# Side-chain substitutions in a minibinder against a phage virion morphogenesis protein

The starting design was a 64-residue minibinder that laid two helices, two strands and a connecting loop against a virion morphogenesis protein from Demosthenesvirus, or possibly one domain of it.

Target sequence: MAEISYTVDTKRVQLRVRAIEQRINASGMAAFFMSVGTNYLQGRAGARFAKGGDDASGKWQPLSPHTIRDKVQGGLDPRINIRTGAMKAYLENAPGYIIGGGAKGTSFGWPRASPSKDIQDRIRLAQFGSAALGIDRGDVARDVPARPVIAADASDMLTLAKLLDAYIGSK

Starting binder sequence: MLTIDELVERLAAKIAIKPTTEPPPGFDDFVFYRFERTDDFPKTPEGAVYLREVRKILRRHLEQ

The predicted pose of the binder on its target:
């Protein structure tokens, strides 16, 4: 079948367009993405810690036996990207924020100013690794690889579209 | 007068999604999710998946 395209000028379709436009205006999209951050992406981040990565971040490189032994001897959680649990707790519970919006779209993420400096530094080190941050560990064998804690992939985009569908239809 | 396809594209352009690794001004090195219209996002695998689903959703809502 050839692609069908036709002119539509019914009052019903015009009303549906206006209803959708009201849901997806700047303030509506900001509210929707705040909800996505809080209700979906934070849970996604928590699950990532439990599994040691995921399809979006990639599987996190395992800790060396030396590192695991040092953590256990120091009474710390030996799991990847976890010591006291402070970074994990922040990423699972911090409010999602709209950082910017306008005619071209909306941005959201975890705002830098919310966590302590220590948590910010831990997130940066996990996300990018020591080499990319220019941190000299004194020995190349002690470089920390990137183990991203913030990530999204195509499956997240499918979920986002489903959440958007529910949001548009909820009036 | 616009066709259903033209209405779908007009609405979809308002909710295009782009992941970004560049922080906004005054923000450090963290990865953010941006929902912005750009020529580049539809060409990424993530953008293509999102926009294909969004177009289906918008068409369904318009045709109810």
């Amino acid at each position: 079948m050839a692609e069908i395209s036709y002119t539509v000028d019914t009052k019903r379709v015009q009303l549906r367009v206006r209803a959708i436009e009201q849901r997806i205006n700047a303030s509506g999209m900001a509210a929707f993405f705040m909800s996505v951050g809080t209700n979906y992406l934070q849970g996604r981040a928590g699950a990532r810690f439990a599994k040691g990565g995921d399809d979006a971040s990639g599987k996190w490189q395992p800790l060396s036996p030396h590192t695991i032994r040092d953590k256990v001897q120091g009474g710390l959680d030996p799991r990847i990207n976890i010591r006291t649990g402070a970074m994990k707790a922040y990423l699972e519970n911090a409010p999602g924020y709209i950082i910017g919006g306008g005619a071209k779209g909306t941005s959201f993420g975890w705002p830098r100013a919310s966590p302590s400096k220590d948590i910010q530094d831990r997130i940066r080190l996990a996300q990018f690794g020591s080499a990319a941050l220019g941190i000299d560990r004194g020995d190349v064998a002690r470089d920390v690889p990137a183990r991203p804690v913030i990530a999204a992939d195509a499956s997240d985009m499918l979920t986002l579209a489903k959440l958007l569908d529910a949001y548009i239809g909820s009036k | 007068m616009l066709t259903i396809d033209e209405l779908v594209e007009r609405l979809a352009a308002k909710i295009a999604i782009k992941p970004t690794t560049e922080p906004p001004p005054g923000f450090d090195d963290f990865v953010f999710y941006r929902f912005e219209r750009t020529d580049d996002f539809p060409k990424t695998p993530e953008g293509a998946v999102y926009l294909r689903e969004v177009r289906k959703i918008l068409r369904r809502h318009l045709e109810q």

The binder's first helix set L7, L11 and I15 along target V17, I20 and I24, and binder L62 joined the same patch. The loop at binder positions 27–32 lay near target P111, R112 and R124. The following strand paired with the target's backbone and placed Y33 and F35 among hydrophobic side chains, while the second helix ran along target D153 to I168.

All structures and effects on binding here are computed estimates, presumably reasonable but never measured. Each variant was made from the running best and compared with it, and substitutions always refer to the binder.

## 1. F32→G and Y50→W

With F32→G and Y50→W, the modelled complex seemed more tightly bound. In the second helix, tryptophan kept the tyrosine's contacts with target M157, L160 and A161 and also reached L164, which binder I15 released. Glycine only grazed target G109, where the loop phenylalanine had rested. Nearby, binder F27 and F30 gained target I99, and binder D29 lost its salt bridge to target R124. The larger ring, the rearranged loop or both may have helped, and both substitutions were carried forward.

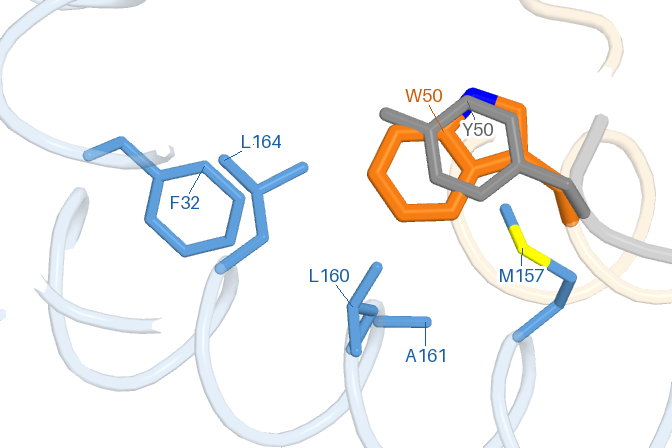
Y50→W beside target F32, M157, L160, A161 and L164, with the old side chain gray, the new one orange and target residues blue. These views use one predicted model apiece and draw its polar contacts as dashes; the discussion ignores those that don't recur across predictions.

## 2. L2→K and K14→R

The L2→K, K14→R variant showed essentially unchanged predicted binding. Position 2, previously without a stable partner, brushed target T7 to D9. In the first helix, arginine retained the contact with target I24 and formed a salt bridge to E21. Exposed charge pairs often yield little because water competes for them, which may apply here. Neither substitution was kept.

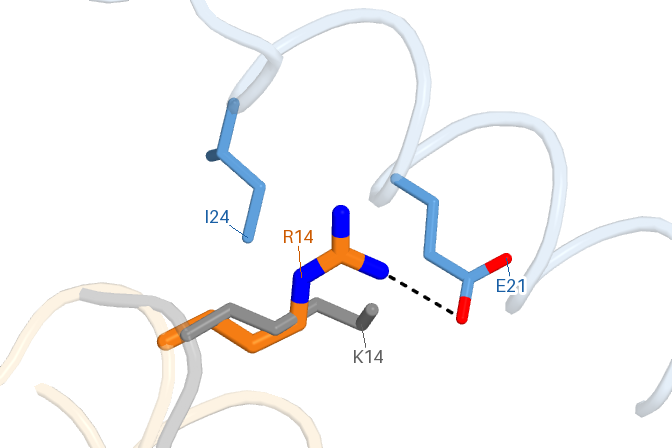
K14→R with target E21 and I24.

## 3. I4→V and L62→Y

I4→V with L62→Y was flagged for a possible large loss of predicted affinity. The shorter valine gave up target V8 and V13. Tyrosine, ending the second helix, held target V17 and I20 but lost R16. Binder L11, K14 and I15 also lost contacts at target I20 or I24, suggesting that the pair unsettled the first helix. The running best stood.

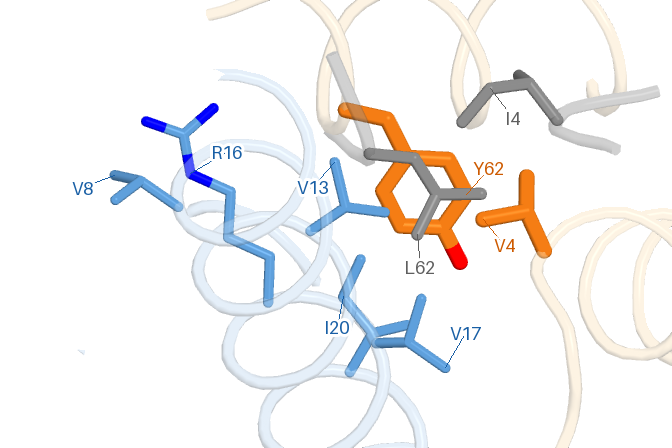
L62→Y and I4→V with target V8, V13, R16, V17 and I20.

## 4. L2→V and V54→I

Under L2→V and V54→I, computed affinity held roughly steady. Valine at the otherwise free position 2 skimmed target Y6 and T7, and position 54 in the second helix stayed at the fringe of target L164. These conservative changes were probably too peripheral to matter, and neither was retained.

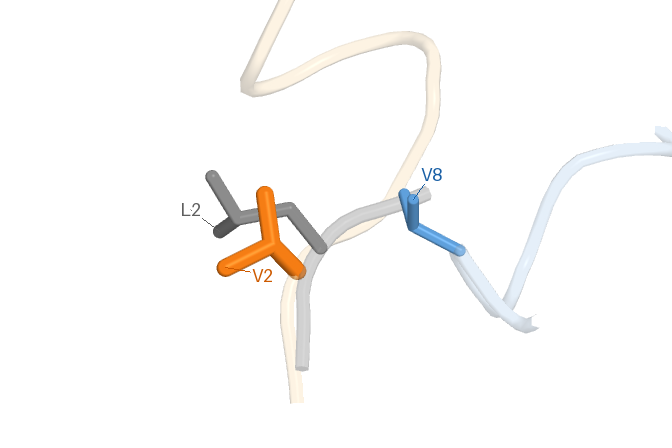
L2→V near target V8.

## 5. E46→H and L62→A

With E46→H and L62→A, the predicted complex seemed more loosely bound. Histidine, early in the second helix, exchanged target D153 for A154 and kept M157. Alanine scarcely reached target R16, V17 and I20, against which leucine had nestled. Lost hydrophobic coverage is a plausible cause, although the substitutions were not separated. Both were dropped.

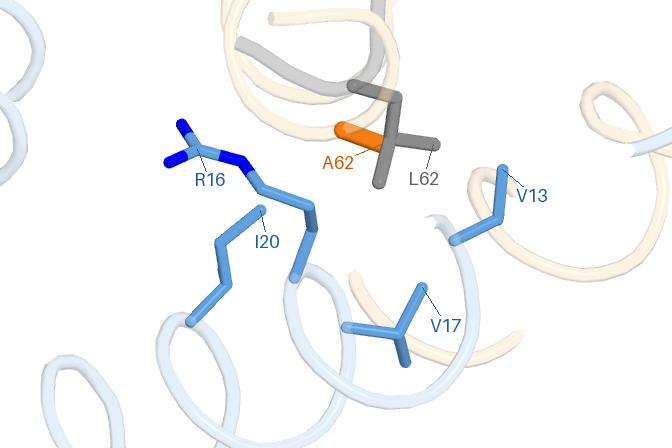
L62→A with target V13, R16, V17 and I20.

## 6. Y33→M and L62→E

The Y33→M, L62→E variant showed much poorer predicted binding. Methionine still occupied the pocket of target L41, I150, A151 and A152, but the strand's hydrogen bonds to the backbone of target F108 and A151 disappeared. Glutamate left target V17 and I20 for V13. Weaker strand pairing and a charge beside a nonpolar patch could each have contributed, and the pair was discarded.

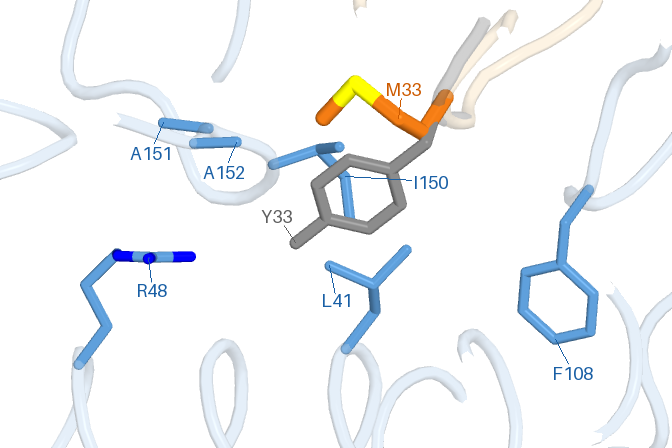
Y33→M with target L41, R48, F108 and I150 to A152.

## 7. Y33→I

Y33→I was flagged for a possible gain in predicted affinity. Isoleucine lost the tyrosine's hydrogen bond to target A151 but preserved the pocket contacts and the backbone pairing with target F108. Binder P23, V31 and R34 newly met target F128, Q127 and S107, respectively. Its β-branched side chain favors a strand conformation and may have seated this segment better. This variant became the running best.

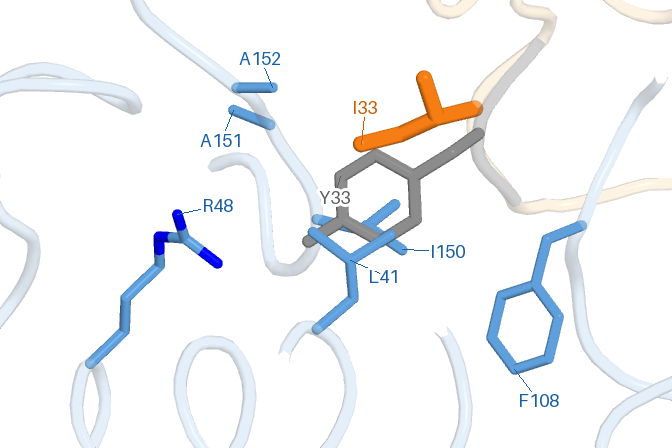
Y33→I with target L41, R48, F108 and I150 to A152.

## 8. V54→E

Under V54→E, expected affinity fell sharply. Valine had made only marginal contact with target L164, and the variant could not be placed reliably on the target, so contacts offer no explanation. One possibility is that a charge here disturbed the binder's own hydrophobic core. Valine was retained.

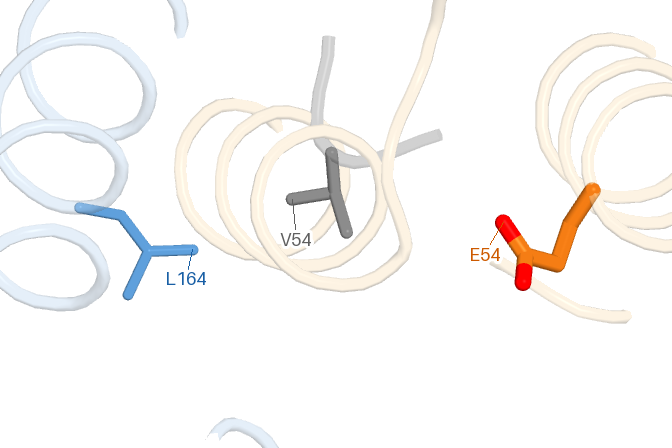
V54→E near target L164, with the variant overlaid on the earlier design's pose.

## 9. T21→Y and E46→W

With T21→Y and E46→W, the modelled complex seemed less tightly bound. Tyrosine replaced a loosely engaged loop threonine, meeting target A151 and hydrogen bonding to the A152 backbone. Tryptophan added target A154 to the glutamate's partners, D153 and M157. However, binder P23 lost target F128, and binder V31 lost target R124 and Q127, so the added bulk may have displaced the loop. Neither change was kept.

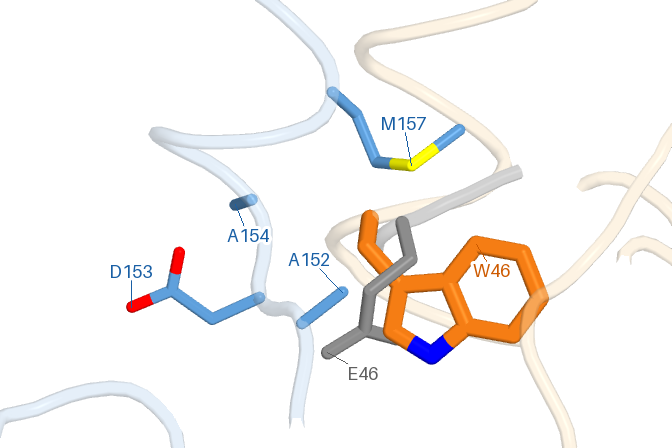
E46→W with target A152, D153, A154 and M157.

## 10. R37→W and W50→F

The R37→W, W50→F variant showed far poorer computed binding. Position 37 in the second strand lost its backbone hydrogen bond to target K104 and its close contact with G105. The smaller ring at position 50 no longer reached target L164. A frayed strand end and a less filled hydrophobic site could both account for this. The running best was unchanged.

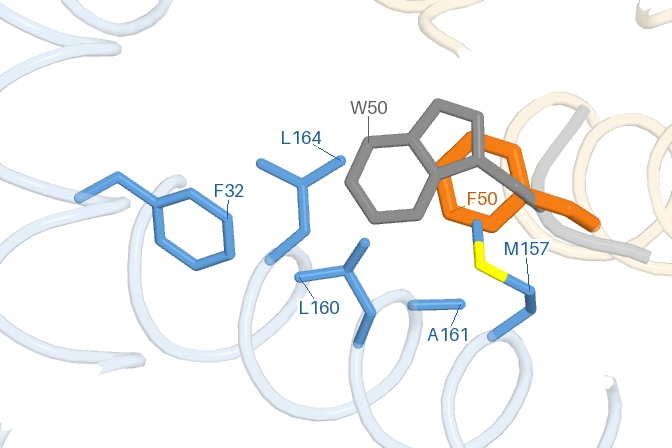
W50→F with target F32, M157, L160, A161 and L164.

## 11. I33→Y and W50→F

I33→Y with W50→F was flagged for a possible loss of predicted affinity. Tyrosine recovered its hydrogen bond to target A151, while phenylalanine again fell short of target L164. Tyrosine had already ranked below isoleucine, so the share due to W50→F is uncertain. The steeper drop in variant 10 suggests that R37→W carried a cost of its own. I33 and W50 stayed in the binder.

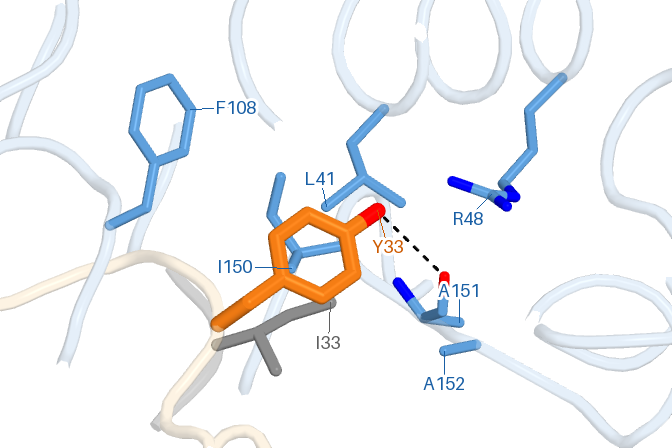
I33→Y with target L41, R48, F108 and I150 to A152.

## 12. K14→Q and E46→R

Under K14→Q and E46→R, predicted affinity stayed about level. Glutamine loosened the contact with target I24. Arginine kept target D153 and M157, added A154 and hydrogen bonded to the A152 backbone. Although a positive charge should suit the neighboring aspartate, the effects were apparently small or offsetting, and the pair was not adopted.

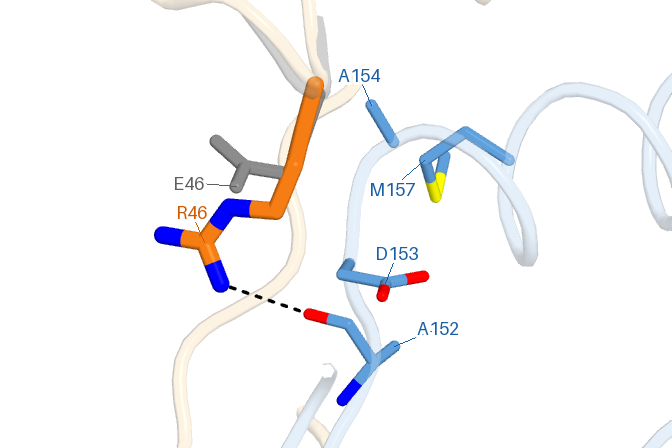
E46→R with target A152, D153, A154 and M157.

## 13. P19→L and F30→P

With P19→L and F30→P, the computed complex seemed more loosely bound. Leucine in the first strand kept target A152 but lost M157. The loop phenylalanine had spread across target Y97, I99 and S107 to G109, whereas proline only skirted W110 and R112. Uncovering that sheet surface probably contributed, and both changes were set aside.

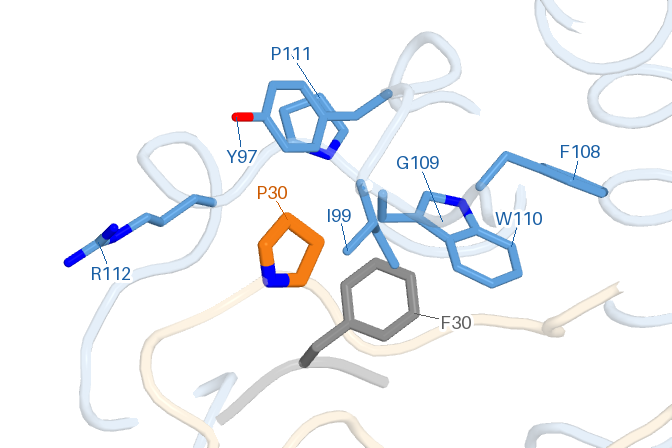
F30→P with target Y97, I99 and F108 to R112.

## 14. L62→F

The L62→F variant showed about the same predicted binding. The ring lost target R16 but still covered V17 and I20, suggesting room for another large nonpolar residue. Tyrosine had made the same contacts in variant 3, so that decline may have arisen from its hydroxyl or from I4→V. Leucine was retained.

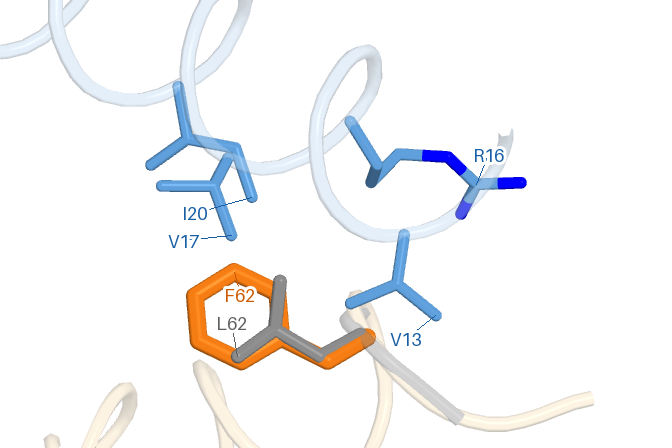
L62→F with target V13, R16, V17 and I20.

## 15. F27→L and F30→V

F27→L with F30→V was flagged for a possible drop in modelled affinity. Leucine hardly reached target I99, where binder F27 had rested, and valine kept only I99 from the broad footprint of binder F30. Smaller aliphatic groups seemed to cover the sheet less well than rings did. Neither was carried forward.

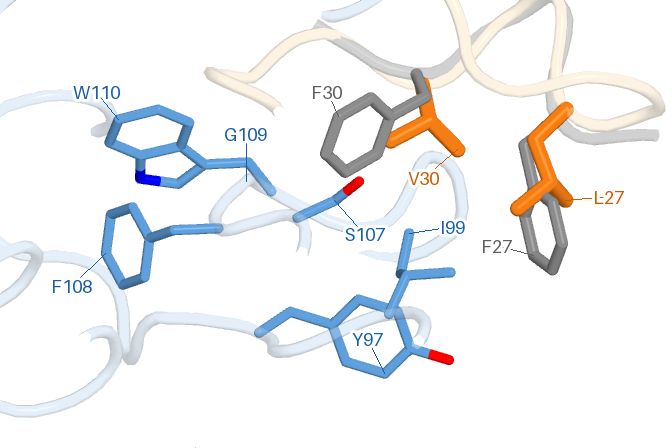
F30→V and F27→L with target Y97, I99 and S107 to W110.

## 16. F30→R

Under F30→R, predicted affinity went down. Arginine left the surface around target Y97 and I99 and lay loosely by P111 and the like-charged R112. Binder F27 also lost target I99, and binder V31 lost a backbone hydrogen bond to target W110. This single change supported the inference from variants 13 and 15 that the ring at position 30 helped anchor the loop. Phenylalanine was kept.

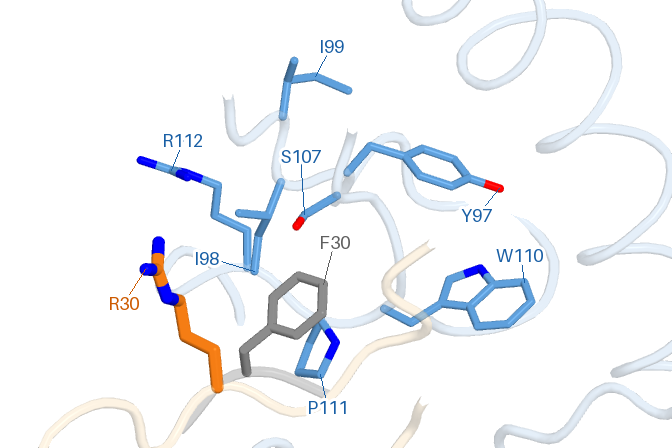
F30→R with target Y97 to I99, S107 and W110 to R112.

## 17. L7→F and D40→L

With L7→F and D40→L, the modelled complex seemed more tightly bound. Phenylalanine in the first helix spanned target V13 and V17, where leucine had met only V17. Loop position 40 had no lasting target contact in either form. Binder I33 and F35 gained backbone hydrogen bonds to target W110 and F108, respectively, although binder F30 lost target I99. Wider hydrophobic coverage may explain the gain, but an indirect effect of D40→L cannot be excluded. Both were kept.

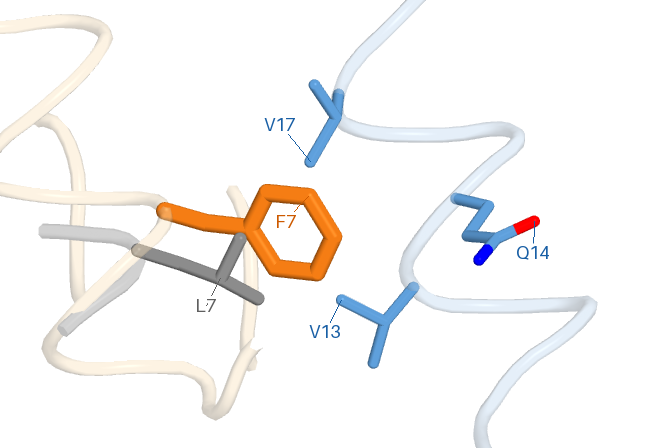
L7→F with target V13, Q14 and V17.

## The best design and what the predictions favor

The overall best design combined L7→F, F32→G, Y33→I, D40→L and Y50→W, and its predicted binding was far better than that of the start.

Final binder sequence: MLTIDEFVERLAAKIAIKPTTEPPPGFDDFVGIRFERTDLFPKTPEGAVWLREVRKILRRHLEQ

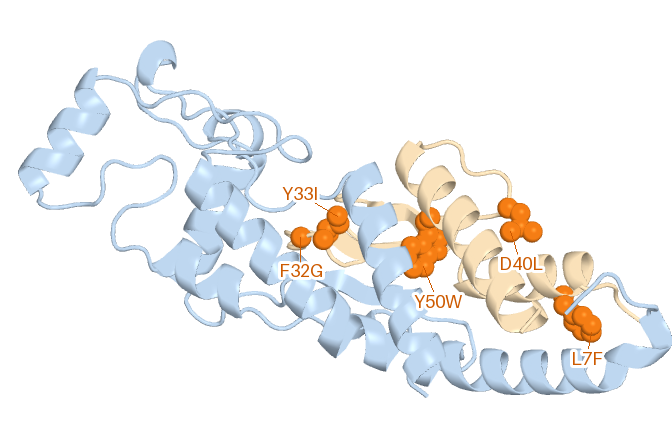
The whole final complex, with the target pale blue, the binder pale orange and side chains that differ from the start as orange spheres.

The predictions favor substantial nonpolar side chains against the target helix from V13 to I24, supplied by binder I4, F7, L11 and I15 and by leucine or phenylalanine at position 62. Against target M157 to L164 they favor a broad ring such as binder W50, although its contribution was never isolated. Polar contacts border these patches, with binder K14 meeting target E21 and binder R60 and H61 meeting target D165.

At the target's sheet, they favor a backbone-paired strand carrying isoleucine at binder position 33 and phenylalanine at 35, with R37 holding its end. In the preceding loop, phenylalanine at 30 outranked every replacement tried, though it contacted only target Y97 in the final complex.

The clearest things to avoid are glutamate at binder position 54 and loss of the ring at 30. Paired substitutions also cast doubt on small or polar residues at 62, a shorter side chain at 4, tryptophan at 37 and bulky aromatics at both 21 and 46. Variants that added a peripheral salt bridge or hydrogen bond through arginine brought no predicted benefit, so the models favor securing hydrophobic fit and strand pairing first.